Client: The target is the polyhydroxyalkanoic acid system protein from a Chloroflexota bacterium: MLPKGNMQITRQHNRNKQQAKVWVDEKLVEMLAQFGDSVSDASHRWQGDTLEFAFRAGGLVSFRGTLAVSDSELRLELPFPFLAKGFEPRAADEVNKWLDENL

The starting minibinder is: SLLARLRRNLELLKRARDRLGGRRRFFTDLAVEVAEGILRELERRGEFSDEAIEALRGLAEFYRRHGSPEARRAFEAFYREAVEDYRRR

In silico complex, binder last:
Amino acid sequence: MLPKGNMQITRQHNRNKQQAKVWVDEKLVEMLAQFGDSVSDASHRWQGDTLEFAFRAGGLVSFRGTLAVSDSELRLELPFPFLAKGFEPRAADEVNKWLDENL
Amino acid sequence: SLLARLRRNLELLKRARDRLGGRRRFFTDLAVEVAEGILRELERRGEFSDEAIEALRGLAEFYRRHGSPEARRAFEAFYREAVEDYRRR
């Protein structure tokens, strides 16, 4: 039994849902361009209002997660593989910094 | 021993990490955590698991792309020995 999502981050946004989804798409493009040398096998798809995504970080570890978008919140869920589990606090800090600067 | 050499390589990576900022530091922090995970597993099991060997291959690629020439050479030598040890088991 392993809880879903070792890292869960919920942030409020000041957009409507449609605008928030557009914002997510735009930021995803920007992040892939910014981190392209350090991220591989990146893919994503929308399932309704939830973005399902996957990538390999640093050639080391594969991640698979979701970003749910509502009229008021972004909810990120990213389970951490065993070998990267200790990285979760660092990753959470970095994600929250990005959201502080960009949301 | 392989354990001692992994510890030494991890210390070199941590020193390099401590001088970095931004994106390079972020992914080097990830590399440190993966290496520490492998170290803990090696300490517990006494041998490399299939998953650890795959992660070591990824670390070798990381050192090739982002490491100093010294760090790259040290890790490559370690990686070859680790693979050899894994194959003997």
């Amino acid at each position: 039994m392993l809880p879903k999502g070792n890292m869960q981050i919920t942030r409020q946004h000041n957009r409507n849902k449609q605008q928030a989804k557009v914002w997510v798409d735009e930021k995803l493009v920007e992040m892939l361009a910014q981190f392209g040398d350090s991220v591989s096998d990146a893919s994503h798809r929308w399932q309704g209002d939830t973005l399902e995504f996957a990538f390999r970080a640093g050639g080391l570890v594969s991640f698979r997660g979701t970003l749910a978008v509502s009229d008021s919140e972004l909810r990120l869920e990213l389970p951490f593989p065993f070998l990267a589990k200790g990285f979760e606090p660092r990753a959470a800090d970095e994600v929250n910094k990005w959201l502080d600067e960009n949301l | 021993s392989l354990l001692a050499r992994l510890r030494r390589n991890l210390e070199l990576l941590k020193r390099a990490r401590d001088r970095l900022g931004g994106r390079r530091r972020f992914f080097t922090d990830l590399a440190v955590e993966v290496a520490e995970g492998i170290l803990r597993e090696l300490e517990r099991r006494g041998e490399f698991s299939d998953e650890a060997i795959e992660a070591l291959r990824g670390l070798a690629e990381f050192y090739r792309r982002h490491g100093s020439p010294e760090a790259r050479r040290a890790f490559e030598a370690f990686y070859r020995e680790a693979v050899e040890d894994y194959r003997r088991r």

Where do they meet?

Consultant: Binder helices 2 and 3 face a site that includes target Gln34, Phe35 and Ser38, the stretch from Arg56 to Val61, and Phe82 through Glu94. All structures here are computed, so every binding effect is a prediction, not a measurement.

Client: Taking the starting binder as the baseline, tell me whether p.Leu59Ile affects binding.

Consultant: It seems to: predicted binding weakens. Binder Leu59, in helix 3, rests against target Leu60. Isoleucine branches nearer the backbone and may fit less well, but its placement is too uncertain to tell.

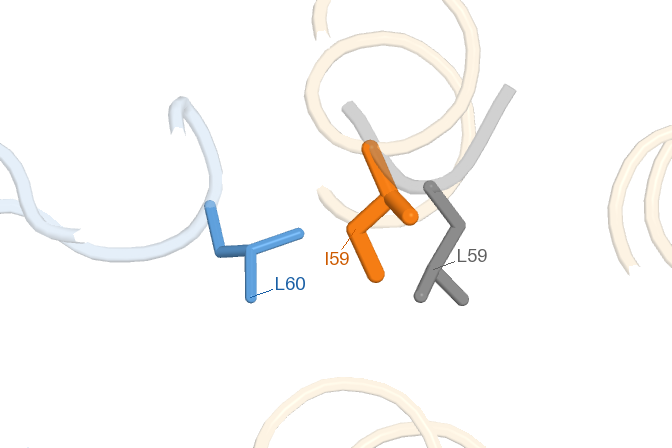
Binder edit p.Leu59Ile beside target Leu60, with the old side chain gray, the new one orange and target residues blue. The close-ups each come from a single predicted structure, whose polar contacts are dashed; only those that persist from model to model count as bonds in the text.

Client: Consider p.Phe26Lys. Does it raise, lower or preserve binding?

Consultant: It lowers predicted binding sharply. Binder Phe26, in helix 2, lies against target Phe87, Arg90 and Glu94. With lysine, no reliable complex emerges; a charge probably substitutes poorly for that hydrophobic surface.

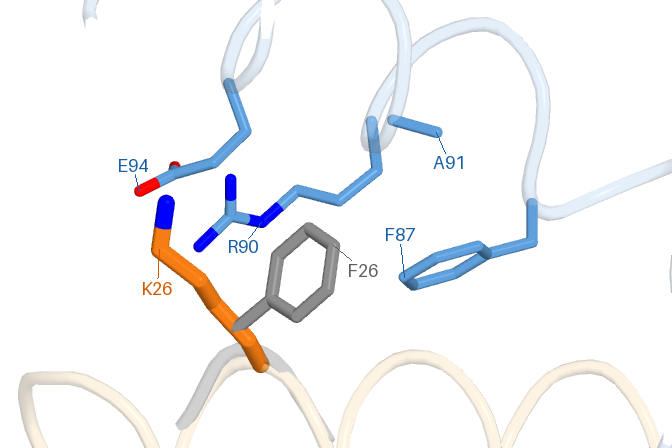
p.Phe26Lys, overlaid on the earlier design's pose, with target Phe87, Arg90, Ala91 and Glu94.

Client: Would dropping p.Phe26Asp/p.Val34Thr mean missing a better binder?

Consultant: No, expected binding declines steeply, with no dependable pose. Binder Val34, also in helix 2, only grazes target Val61 and Leu83. Both edits add polarity beside hydrophobic residues, so their effects can't be separated.

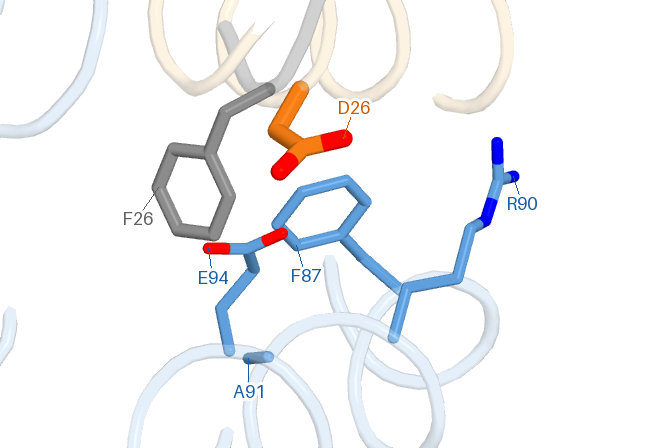
p.Phe26Asp with target Phe87, Arg90, Ala91 and Glu94.

Client: Does p.Ala52Ser/p.Gly58Arg gain or lose affinity?

Consultant: It gains a great deal of predicted affinity and becomes the baseline. In helix 3, binder Gly58 merely brushes target Gly59 and Leu60, whereas arginine hydrogen-bonds to the Gly59 backbone and leans on Leu60, despite the like charge of target Arg56 nearby. Binder Ser52 just reaches target Leu83, which alanine doesn't. Binder Leu30 also picks up target Val61, and binder Glu41 meets target Phe82. Arginine looks the likelier contributor, but neither edit appears alone.

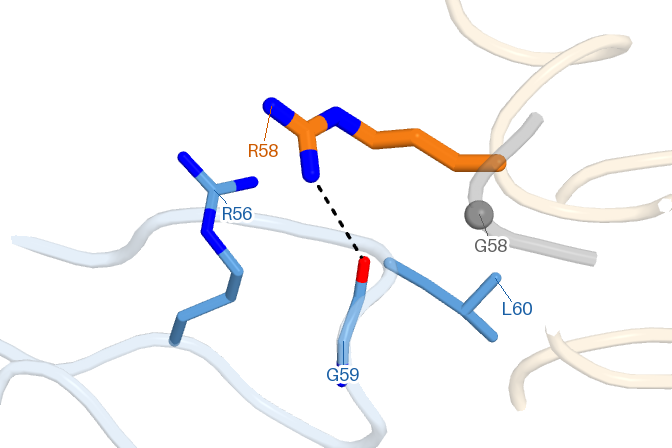
p.Gly58Arg with target Arg56, Gly59 and Leu60.

Client: Say what p.Phe62Tyr does to the interaction.

Consultant: It loosens the modelled interaction greatly. Binder Phe62, in helix 3, sits against target Leu60. The added hydroxyl may lack room or a polar partner, though the variant's pose is too doubtful to show this.

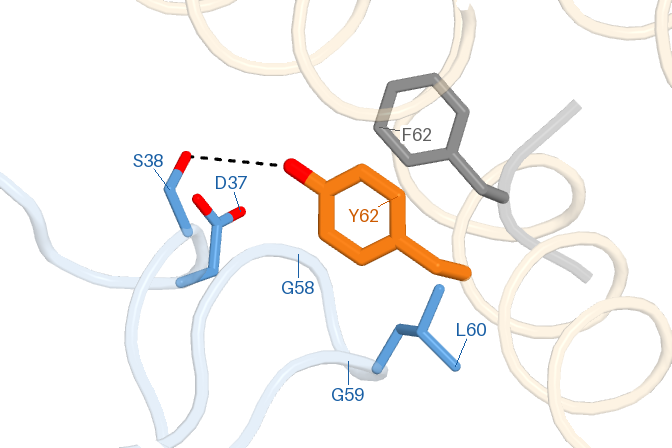
p.Phe62Tyr with target Asp37, Ser38, Gly58, Gly59 and Leu60.

Client: How would p.Tyr63Gln change engagement with the target?

Consultant: It strengthens predicted engagement and joins the baseline. Neither side chain at this helix 3 position steadily touches the target. Binder Arg58 now lies against target Arg56, while binder Glu41 leaves target Phe82, but these shifts don't clearly explain the gain.

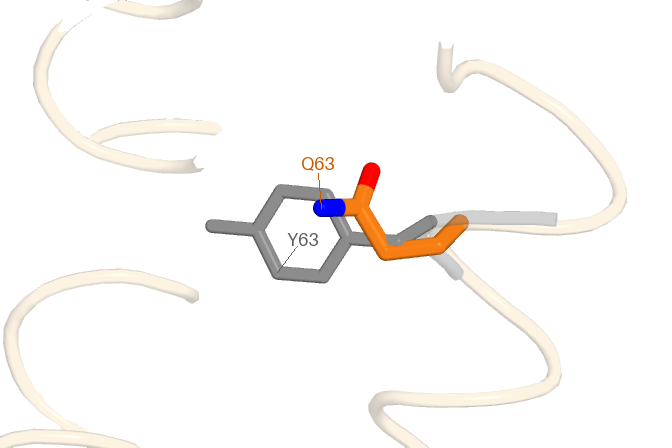
p.Tyr63Gln, with no target residue close enough to draw.

Client: Does p.Asp29Ser affect binding?

Consultant: It doesn't appear to in the prediction, so the baseline stays. Binder Asp29, in helix 2, forms a salt bridge with target Arg90. Serine offers a hydrogen bond instead and keeps the packing, suggesting that a neutral polar partner suffices.

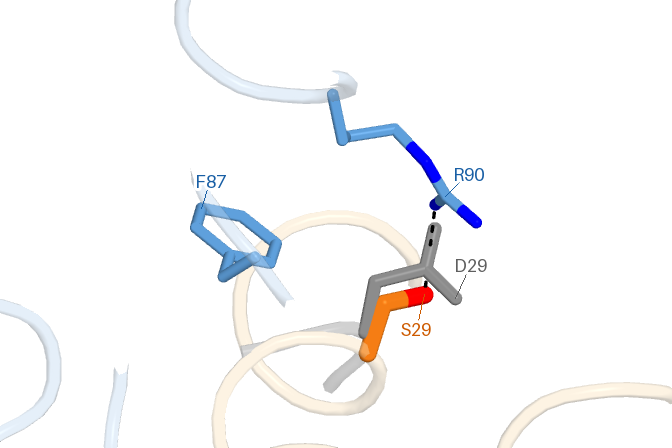
p.Asp29Ser with target Phe87 and Arg90.

Client: Consider p.Val34Phe. Is binding raised, lowered or preserved?

Consultant: Lowered greatly, by prediction. The ring presses on target Leu60, Val61 and Leu83, where valine has only glancing contact, but binder Arg58 loses its hydrogen bond to target Gly59. The bulk may push the partners out of alignment.

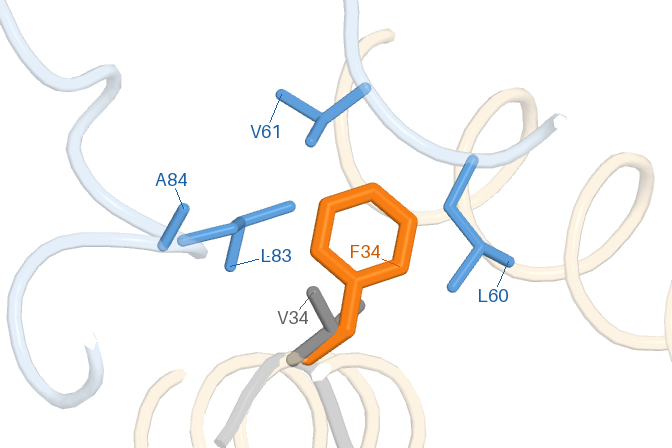
p.Val34Phe with target Leu60, Val61, Leu83 and Ala84.

Client: If I leave out p.Phe27Tyr/p.Glu33Leu, do I miss a better binder?

Consultant: No, computed binding falls a long way. In helix 2, binder Phe27 touches target Phe35, Ser38, Ala57 and Gly58; tyrosine loses Phe35. Binder Glu33 touches target Gly86 and Phe87; leucine keeps only Phe87. Binder Arg58's backbone hydrogen bond disappears too. Either edit could be responsible.

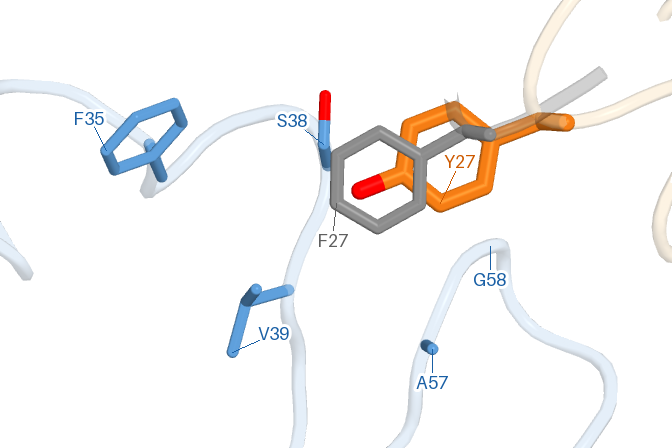
p.Phe27Tyr with target Phe35, Ser38, Val39, Ala57 and Gly58.

Client: Does p.Arg23Leu lose or gain affinity?

Consultant: Neither is predicted, and arginine stays. Binder Arg23, in helix 2, hydrogen-bonds to the target Gln34 backbone and rests on Gln34 and Phe35. Leucine retains just Phe35, so the hydrogen bond seems dispensable, or hydrophobic contact compensates.

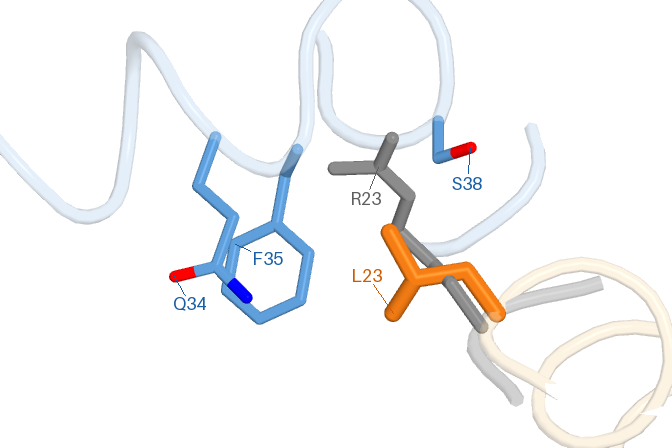
p.Arg23Leu with target Gln34, Phe35 and Ser38.

Client: Say what p.Val34Ile does.

Consultant: Nothing notable; the modelled interaction holds, and valine stays. Isoleucine settles against target Leu60, Val61 and Ala84 without costing binder Arg58 its hydrogen bond. There seems to be room for a little more bulk, though not for phenylalanine.

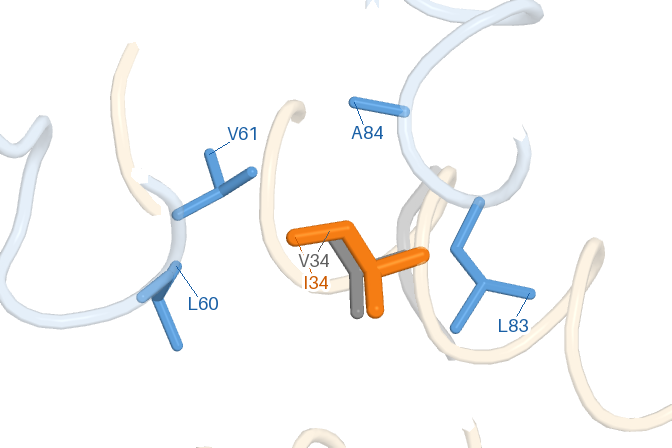
p.Val34Ile with target Leu60, Val61, Leu83 and Ala84.

Client: How would p.Tyr86Ala change engagement?

Consultant: It leaves expected engagement about the same and isn't kept. This binder position is in helix 4, where neither residue makes a lasting target contact.

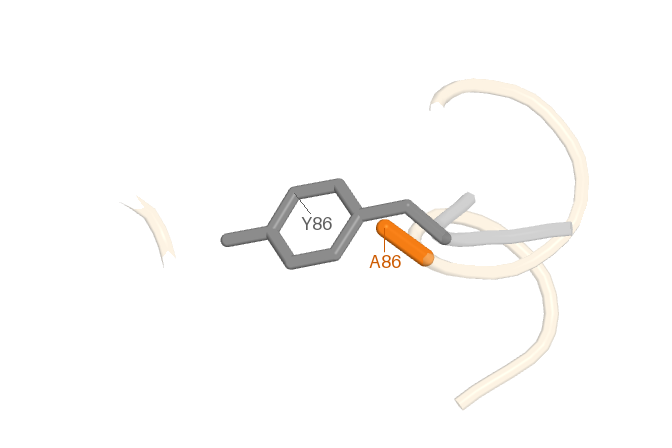
p.Tyr86Ala, with no target residue within drawing range.

Client: Tell me whether p.Arg5Gln/p.Glu33Ala affects binding.

Consultant: It seems to: predicted binding improves, and both edits enter the baseline. Binder position 5, in helix 1, has no steady target contact either way. Binder Ala33 keeps target Phe87 and gives up Gly86. Removing a charge beside that ring may help, but the leucine design also removes it and fares poorly. Small size could matter, or the gain could come from position 5.

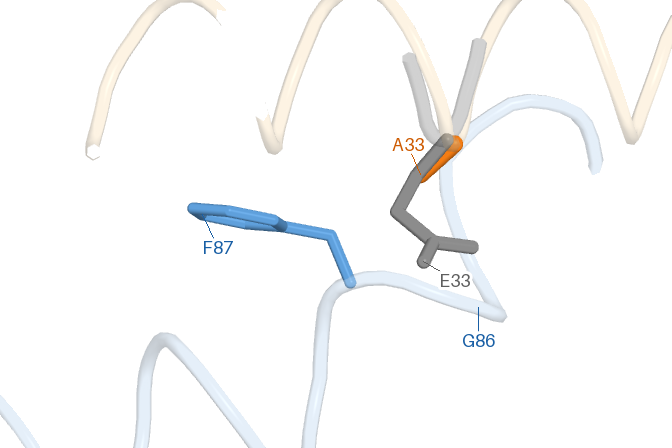
p.Glu33Ala with target Gly86 and Phe87.

Client: Does p.Phe26Val/p.Arg40Lys raise, lower or preserve binding?

Consultant: It preserves computed binding, leaving the baseline as it is. Valine keeps target Phe87 and Glu94 but loses Arg90, while binder position 40, in helix 2, stays clear of the target. Binder Ala33 reaches target Gly86, and binder Arg25 nears the like-charged target Arg90. An aromatic ring seems optional at position 26, at least in this pairing.

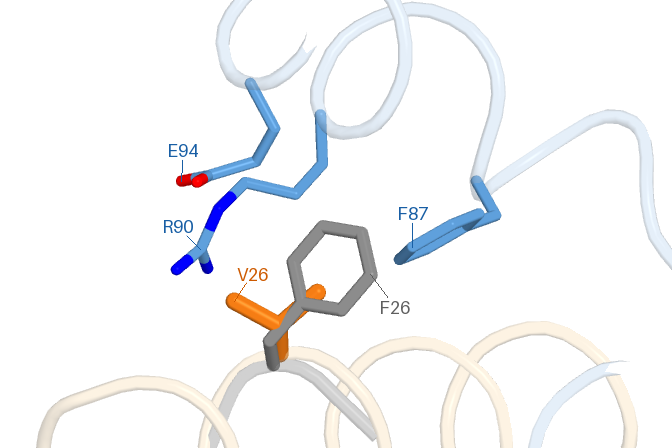
p.Phe26Val with target Phe87, Arg90 and Glu94.

Client: Would skipping p.Phe26Tyr/p.Glu51Arg cost me a better binder?

Consultant: No, predicted binding declines. Tyrosine keeps phenylalanine's partners. In helix 3, binder Arg51 lies against target Phe82 and Leu83, where glutamate only skims Leu83, and binder Arg23 stops packing against target Gln34. These contacts don't reveal which edit hurts.

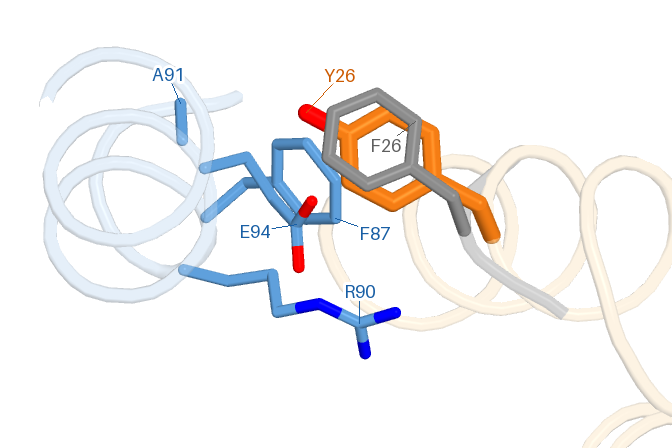
p.Phe26Tyr with target Phe87, Arg90, Ala91 and Glu94.

Client: Does p.Phe26Trp/p.Phe27Ala gain or lose affinity?

Consultant: It loses a great deal of predicted affinity. Binder Ala27 gives up all of phenylalanine's contacts and only grazes target Leu60. Binder Trp26 keeps target Phe87 but trades Arg90 and Glu94 for Ser38 and Ala57, and binder Ala33 gains target Gly86. Tryptophan seems to lean into the vacated space without making up for it, though both edits may contribute.

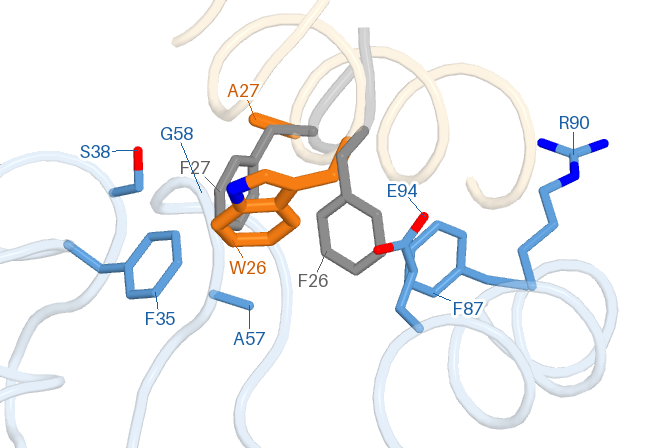
p.Phe26Trp/p.Phe27Ala with target Phe35, Ser38, Ala57, Gly58, Phe87, Arg90 and Glu94.

Client: Which design is best overall?

Consultant: The one carrying p.Arg5Gln/p.Glu33Ala/p.Ala52Ser/p.Gly58Arg/p.Tyr63Gln, predicted to bind far better than the start, with a confidently modelled interface: SLLAQLRRNLELLKRARDRLGGRRRFFTDLAVAVAEGILRELERRGEFSDESIEALRRLAEFQRRHGSPEARRAFEAFYREAVEDYRRR

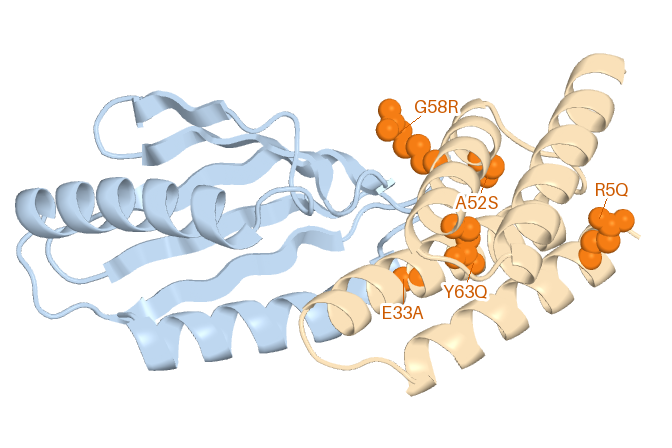
The final complex, with the target pale blue, the binder pale orange and side chains that differ from the start as orange spheres.

Client: So what does this target want from a binder?

Consultant: The predictions favor hydrophobic cover for target Leu60 and Phe87. Binder Leu30 bridges the two, Leu59 and Phe62 meet Leu60, and Phe26 meets Phe87, where valine also seems acceptable. Binder Phe27 lies against target Phe35 and Ala57, and binder Ile38 against target Leu83.

They also favor binder Arg58 bonded to the target Gly59 backbone, valine or isoleucine at binder position 34, and tentatively alanine at 33. Binder position 29 accepts aspartate or serine opposite target Arg90, and 23 accepts arginine or leucine.

On the binder, they argue against charge at 26, a phenyl ring at 34, isoleucine at 59 and tyrosine at 62. Replacing Phe27 also looks risky, although that evidence comes only from paired edits.